# Mutating a nanobody against a Desulfovibrio response regulator

A glutamate set among the isoleucines and leucines of a helix marked this binding site, placing a negative charge on a largely nonpolar surface. The target was a two-component system response regulator from Desulfovibrio, possibly a single domain of it, and the binder was a nanobody. All structures and binding effects were predicted by a model, and experiments might show otherwise.

Target sequence: MNHVASILLVEDERIIALEMKLHLQRLGYRVAASLSAGEQVLEQAAVLCPDLVLMDIMLAGSLDGIETVRRLRPACTAPVIFCTAYTDSETMLRARDVLPVAILTKPVDMEALRRAIREGLDPGAARP

Starting nanobody: QVQLVESGGGLVQAGGSLRLSCAASGYTGGIDLWGWFRQAPGKEREGVAAMEERSGTPLYADSVKGRFTISRDKGKNTVYLQMDSLKPEDTATYYCAAIIFPGGRYFTTQWGQGTQVTVSS

Here is the predicted structure of the unmutated complex.
Amino acid sequence: MNHVASILLVEDERIIALEMKLHLQRLGYRVAASLSAGEQVLEQAAVLCPDLVLMDIMLAGSLDGIETVRRLRPACTAPVIFCTAYTDSETMLRARDVLPVAILTKPVDMEALRRAIREGLDPGAARP
Amino acid sequence: QVQLVESGGGLVQAGGSLRLSCAASGYTGGIDLWGWFRQAPGKEREGVAAMEERSGTPLYADSVKGRFTISRDKGKNTVYLQMDSLKPEDTATYYCAAIIFPGGRYFTTQWGQGTQVTVSS
């Protein structure tokens, strides 16, 4: 089976999206799309459910990343990793409620990102 | 505020080389990430290279890997793009960009005005 894991990247800042995309490709993943708004995610995921979603909490448009994941779930159950500049307790509680694999703080530590993606793509999940 | 100015573009034959520079001026503390983008006529602007300021780690799009090298002069707030083995499909306006994290929860993005690279066959 020659499957290269596909990642949907959702980030509205173009240079940060470039950094993330290039790092993911260096790690051997395919970036299925690079989107900037939650509305785009919902339209795209109805057609193409990736192996993993890398999601900024603050996005362009009317939906934040947390609400986007909540609405995505009926159509696509791909694991989600959040990346965020926001660490306030209310946002973190909202983010945890949608059961992401991880929540990473910007600027993103690329080793932490690598580990989170490996965990999200592991069908058995991380266990001691 | 930060300003970015690109230079070094021009006309070159296929197989040739050019070196682009991007000089940052103003309050340049907090630059965290550099990027080079390009836009060919009728196409979307695409990223070609990035550099993380903290680590110096270079990142490249597959289309330019092995031919382009991003580097920086830490003391001069300048990033470079060495472009070797140029192909006609590399013809584009090249833009420098930077992310500035001054601290806390916000950042700003700056773009240069672009420099033209034309590769003739």

Residues were numbered sequentially along each chain, without an antibody numbering scheme. Each mutant was built on and compared with the best design so far, called the reference.

## 1. Leu33Glu

Leu33Glu, in the binder's CDR1, had a strongly negative predicted effect. Leucine had rested against target Ile15 and Glu19, whereas the mutant could not be placed reliably. A carboxylate here would probably face repulsion from Glu19 and lose water beside Ile15.

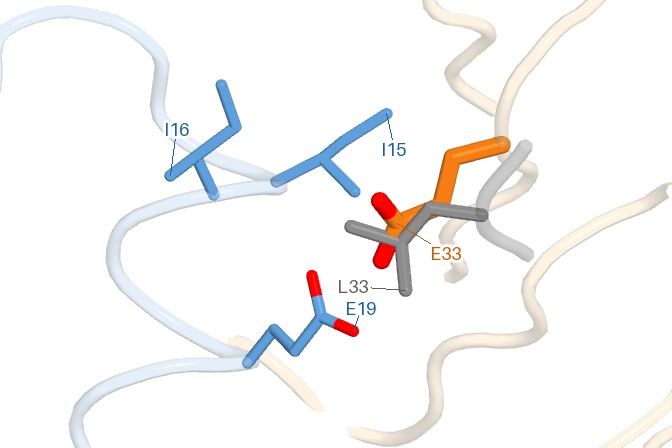
Leu33Glu near target Ile15, Ile16 and Glu19, with the old side chain in gray, the new one in orange and target residues in blue. These views use one predicted model apiece and draw its polar contacts as dashes; the discussion ignores those that don't recur across predictions.

## 2. Leu33Ile and Thr109Ala

The predicted effect of Leu33Ile in CDR1 with Thr109Ala in CDR3 was positive, and this pair became the reference. Ile33 kept leucine's contact with target Glu19 but not with Ile15. Ala109 gave up threonine's hydrogen bond to target Glu13, only grazing that residue and Ile15. Binder Ala50 also replaced Glu52 in packing against Glu19, which may have eased repulsion between the acids. Neither mutation could be credited alone.

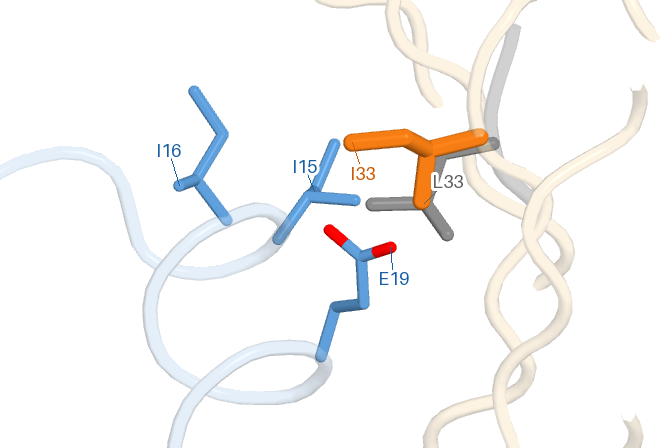
Leu33Ile with target Ile15, Ile16 and Glu19.

## 3. Phe101Arg

For Phe101Arg in CDR3, the predicted effect was large and negative. The ring had lain against target Lys106 and Pro107, and no dependable complex emerged with arginine. The mutation plausibly traded nonpolar packing for an unwelcome positive charge near the lysine.

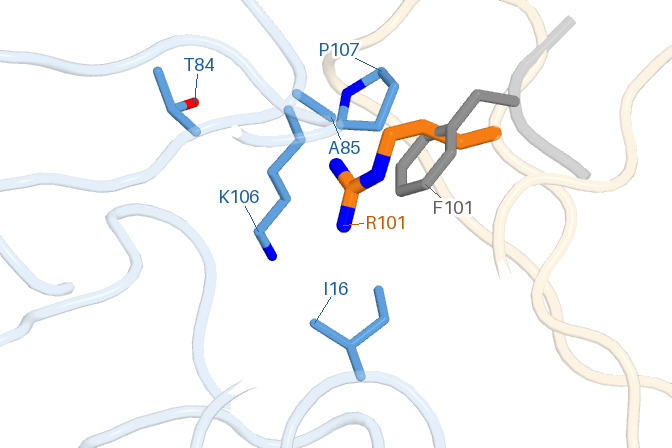
Phe101Arg, laid onto the earlier pose, with target Ile16, Lys106 and Pro107.

## 4. Ile33Arg

Ile33Arg gave a negative predicted effect. Where isoleucine had packed against target Glu19, arginine added a salt bridge to it and reached Ile15. Elsewhere, binder Ala109 gained a backbone hydrogen bond to target Glu13, while binder Arg45 lost its packing and backbone hydrogen bond with target Arg14. Since both charges had fared poorly, position 33 appeared to suit a nonpolar side chain, even with an ion pair available.

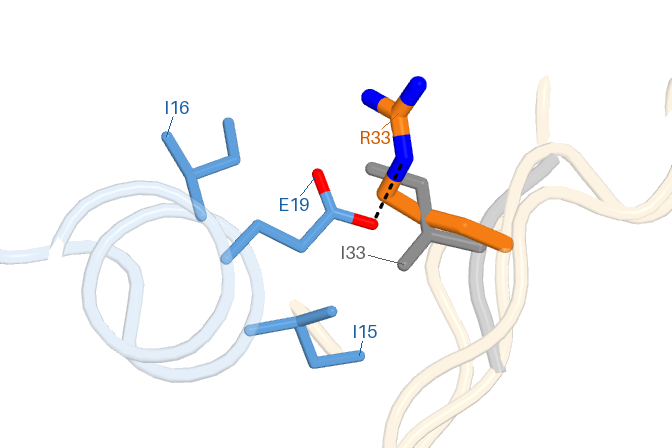
Ile33Arg, with the old binder laid onto the new pose, beside target Ile15, Ile16 and Glu19.

## 5. Gly104Glu

Introducing Gly104Glu into CDR3 had a sharply negative predicted effect. Glycine had just brushed target Ala85, and the mutant found no convincing binding mode. So light a contact explained little, although the loop may have needed glycine's small size or backbone freedom.

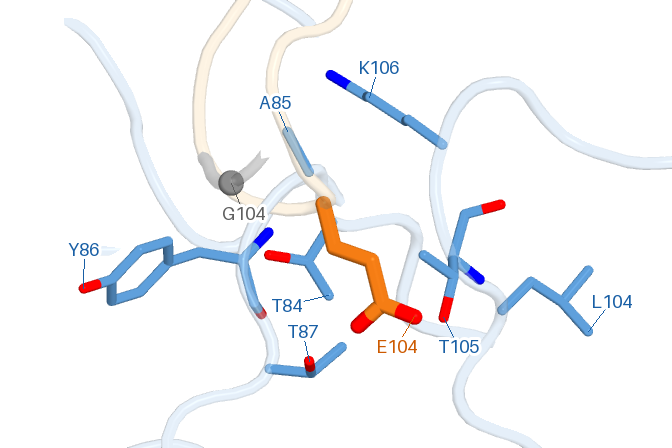
Gly104Glu, laid onto the earlier pose, with target Ala85, Tyr86 and Lys106.

## 6. Arg105Tyr

With Arg105Tyr in CDR3, the predicted effect was strongly negative. Arginine had leaned on target Tyr86, but tyrosine left the binder's placement uncertain. A rigid ring may have fitted this target loop less readily than a flexible, charged chain.

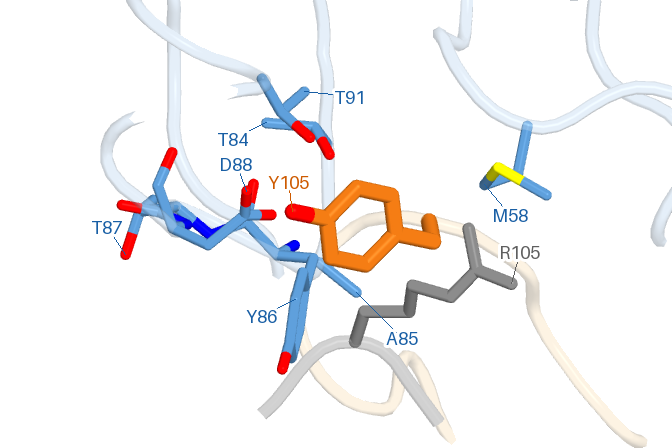
Arg105Tyr, laid onto the earlier pose, with target Ala85, Tyr86 and Asp88.

## 7. Leu59Phe

Leu59Phe in CDR2 produced a large negative predicted effect. Leucine had sat against Leu22 and His23 on the target helix, and the mutant yielded no trustworthy complex. Phenylalanine was also hydrophobic, so its broader, flatter shape was the likelier difficulty.

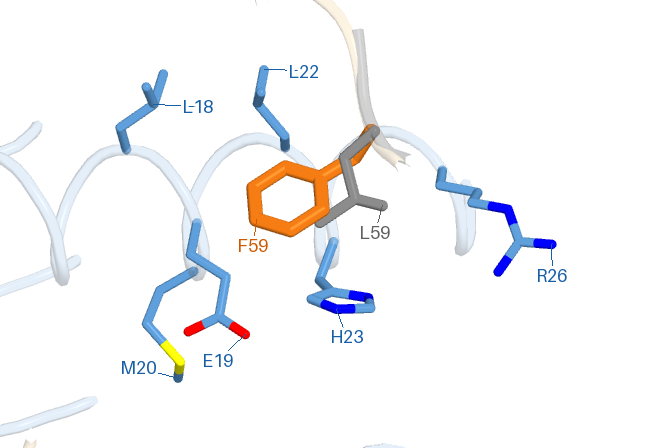
Leu59Phe, laid onto the earlier pose, with target Leu22, His23 and Arg26.

## 8. Arg54Glu and Arg105Gly

Together, Arg54Glu in CDR2 and Arg105Gly in CDR3 had a markedly negative predicted effect. The arginines had respectively skimmed target Asp109 and packed against target Tyr86; without them, the binder had no reliable orientation. Repulsion from Asp109, lost packing or a looser CDR3 could each have contributed.

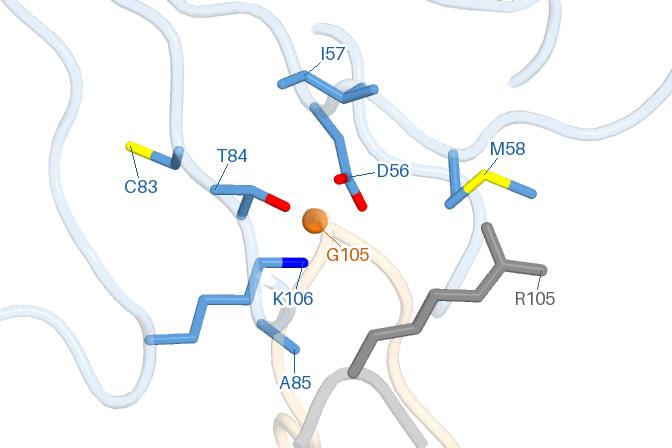
Arg105Gly, laid onto the earlier pose, with target Met58, Thr84 and Ala85.

## 9. Ile99Tyr

The predicted effect of Ile99Tyr in CDR3 was strongly negative. Isoleucine had nestled against target Glu13, Ile15 and Ile16, whereas the mutant could not be docked with confidence. This close aliphatic fit probably left too little room for a phenol ring.

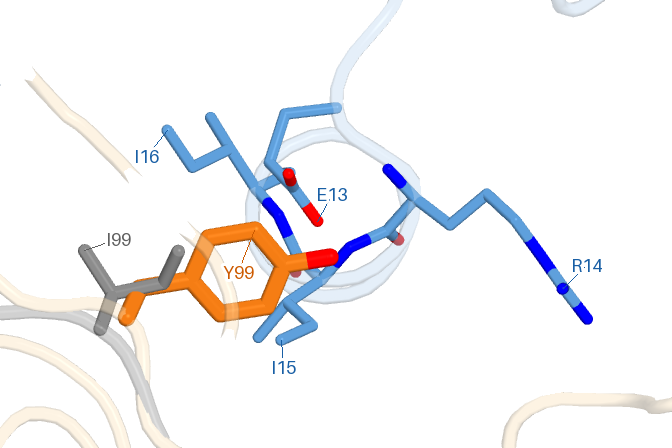
Ile99Tyr, laid onto the earlier pose, with target Glu13, Ile15 and Ile16.

## 10. Asp32Ile

Asp32Ile in CDR1 had a positive predicted effect and was carried forward. Aspartate had made no consistent target contact in the reference, and isoleucine lightly touched target Pro107. Binder Phe107 shifted from target Glu13 to Lys106, while binder Phe101 lost its packing on Lys106 and Pro107. These changes did not clearly explain the gain, although a nonpolar residue may have been a better neighbor for the proline.

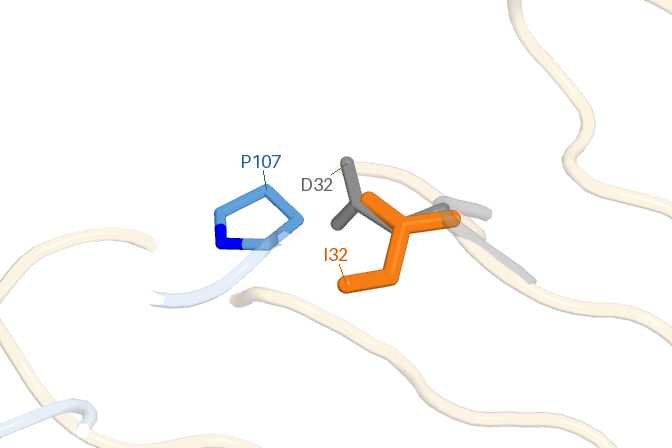
Asp32Ile with target Pro107.

## 11. Ala50Tyr and Arg105Leu

Combining Ala50Tyr in CDR2 with Arg105Leu in CDR3 gave a large negative predicted effect. Alanine had fitted against target Leu18 and Glu19, and arginine had only grazed target Ala85 and Tyr86. No credible complex was obtained for the mutant. Tyrosine may have crowded the helix, but the loss of Arg105 could also have been responsible.

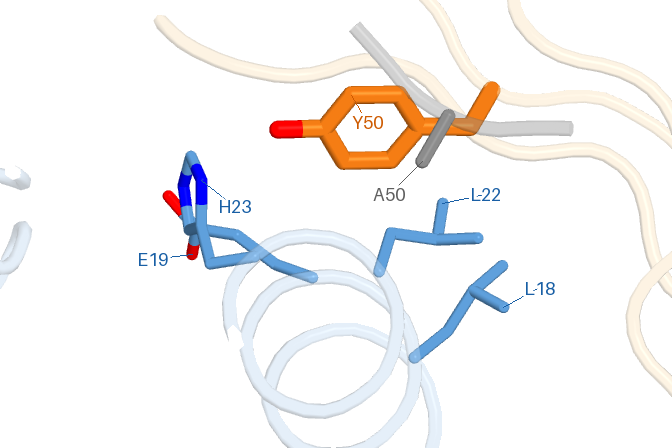
Ala50Tyr with target Leu18, Glu19, Leu22 and His23.

## 12. Glu52Arg

For Glu52Arg in CDR2, the predicted effect was positive, making this mutant the reference. Glutamate had held a like charge close to target Glu19. Arginine formed a salt bridge with that residue, packed against it and target Met110, and hydrogen-bonded to the backbone of target Val108. Binder Ala109 also settled against target Glu13. Turning repulsion into attraction probably helped, and unlike Ile33Arg, this mutation sacrificed no hydrophobic side chain.

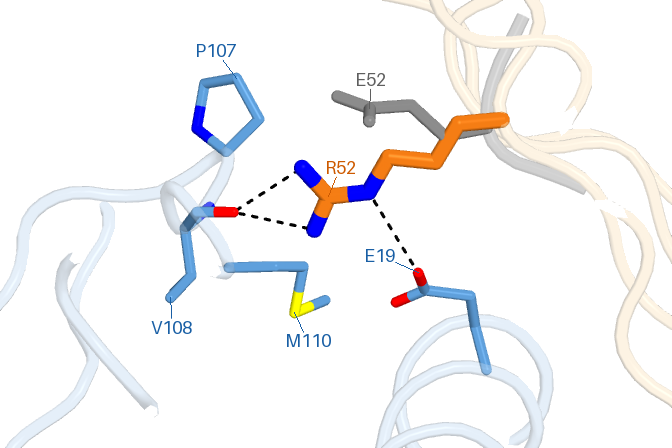
Glu52Arg with target Glu19, Pro107, Val108 and Met110.

## 13. Leu59Phe and Arg105Gln

Leu59Phe in CDR2, paired with Arg105Gln in CDR3, had a negative predicted effect. Phenylalanine met the same target residues as leucine, namely Leu22, His23 and Arg26, and neither arginine nor glutamine at 105 held a stable contact. The contacts therefore offered no explanation. The result agreed with the earlier preference for Leu59, without separating the mutations.

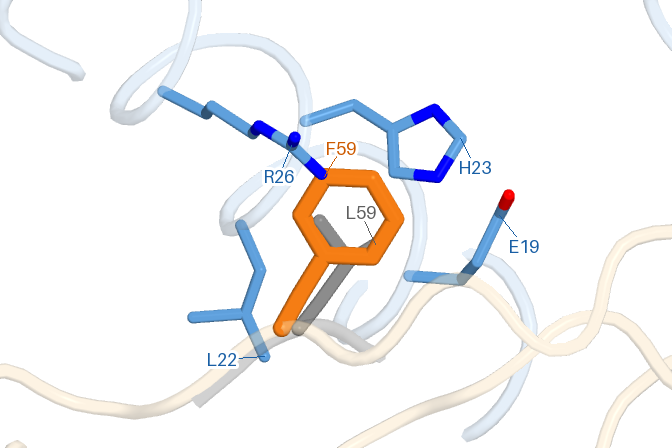
Leu59Phe with target Glu19, Leu22, His23 and Arg26.

## 14. Tyr106Thr

The predicted effect of Tyr106Thr in CDR3 was neutral, so the reference stood. Tyrosine had packed against target Tyr86, whereas threonine made no lasting contact. Binder Phe107 gained target Ala85, and binder Ala109 left target Glu13. The contact between the tyrosines seemed dispensable.

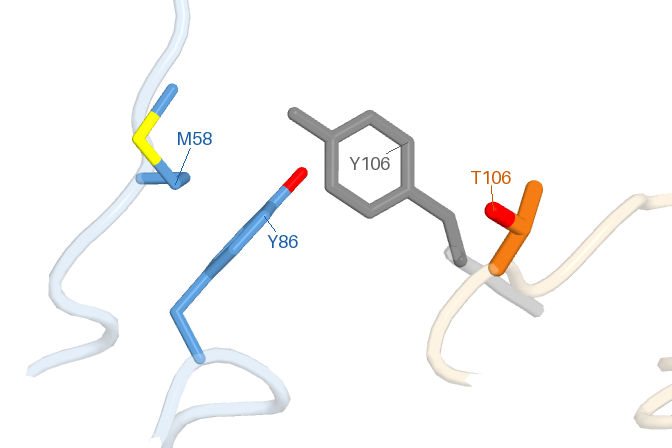
Tyr106Thr with target Met58 and Tyr86.

## 15. Tyr106Arg

Tyr106Arg had a negligible predicted effect and was not retained. Arginine only skimmed target Tyr86, where tyrosine had packed. Binder Phe107 again reached target Ala85 as Ala109 left Glu13, and binder Pro58 gained a backbone hydrogen bond to target Arg26. Tolerance of such different side chains suggested that position 106 was peripheral.

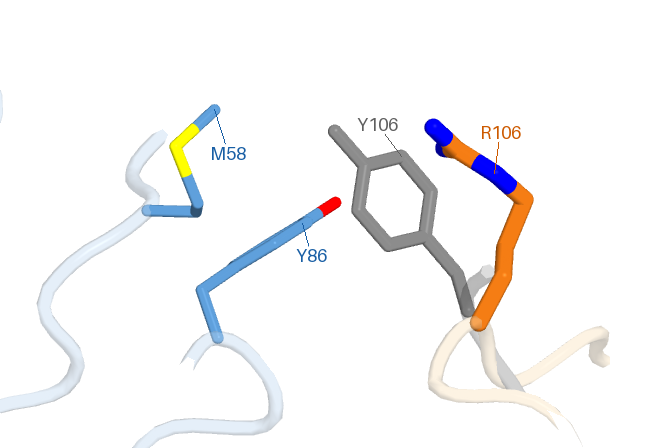
Tyr106Arg with target Met58 and Tyr86.

## 16. Phe107Tyr

With Phe107Tyr in CDR3, the predicted effect was essentially neutral, and phenylalanine was kept. The original ring had rested on target Lys106 and Pro107; tyrosine instead lay against Glu13 and Ile16 and hydrogen-bonded to Lys106. Binder Phe101 regained packing on that lysine, but binder Tyr106 and Ala109 lost theirs on target Tyr86 and Glu13, respectively. Gains and losses apparently balanced.

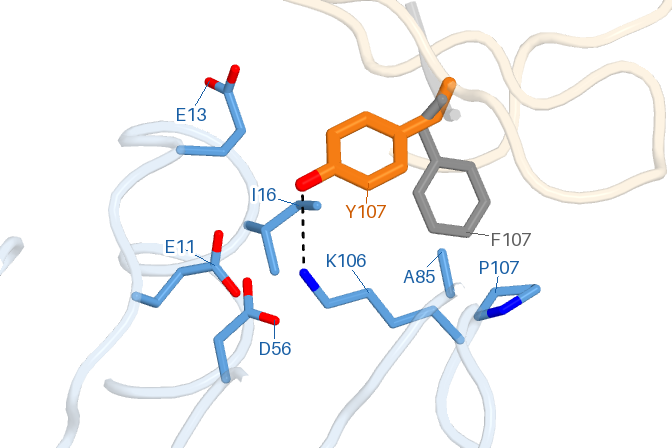
Phe107Tyr with target Glu13, Ile16, Lys106 and Pro107.

## The resulting design and the target's preferences

The best design was mutant 12, which carried Asp32Ile, Leu33Ile, Glu52Arg and Thr109Ala. Its interface was modelled with confidence, and its predicted binding was far better than that of the starting nanobody.

Final nanobody: QVQLVESGGGLVQAGGSLRLSCAASGYTGGIIIWGWFRQAPGKEREGVAAMRERSGTPLYADSVKGRFTISRDKGKNTVYLQMDSLKPEDTATYYCAAIIFPGGRYFTAQWGQGTQVTVSS

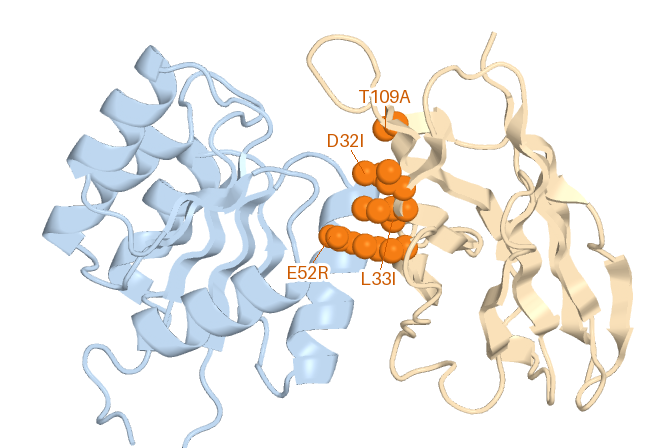
The final complex, with the target in pale blue, the binder in pale orange and side chains that differ from the start as orange spheres.

The predictions favored nonpolar coverage of the target helix. Binder Phe37, Ala97, Ile99 and Trp111 gathered around target Ile15, Ala50 met Leu18 and Glu19, and Leu59 covered Leu22, His23 and Arg26. Binder Arg45 added a backbone hydrogen bond with target Arg14. Target Glu19 was best served by arginine at binder position 52, with a nonpolar residue at 33. Near target Lys106 and Pro107, the predictions favored isoleucine at binder position 32 and accepted either phenylalanine or tyrosine at 107, while binder position 106 tolerated varied side chains.

The predictions disfavored either charge at binder position 33, acids near target Glu19, and aromatic rings at binder positions 59 and 99, and possibly 50. They also favored retaining Phe101, Gly104 and Arg105 in CDR3, although these were tested alone only in an earlier reference and were not among the final design's main contacts.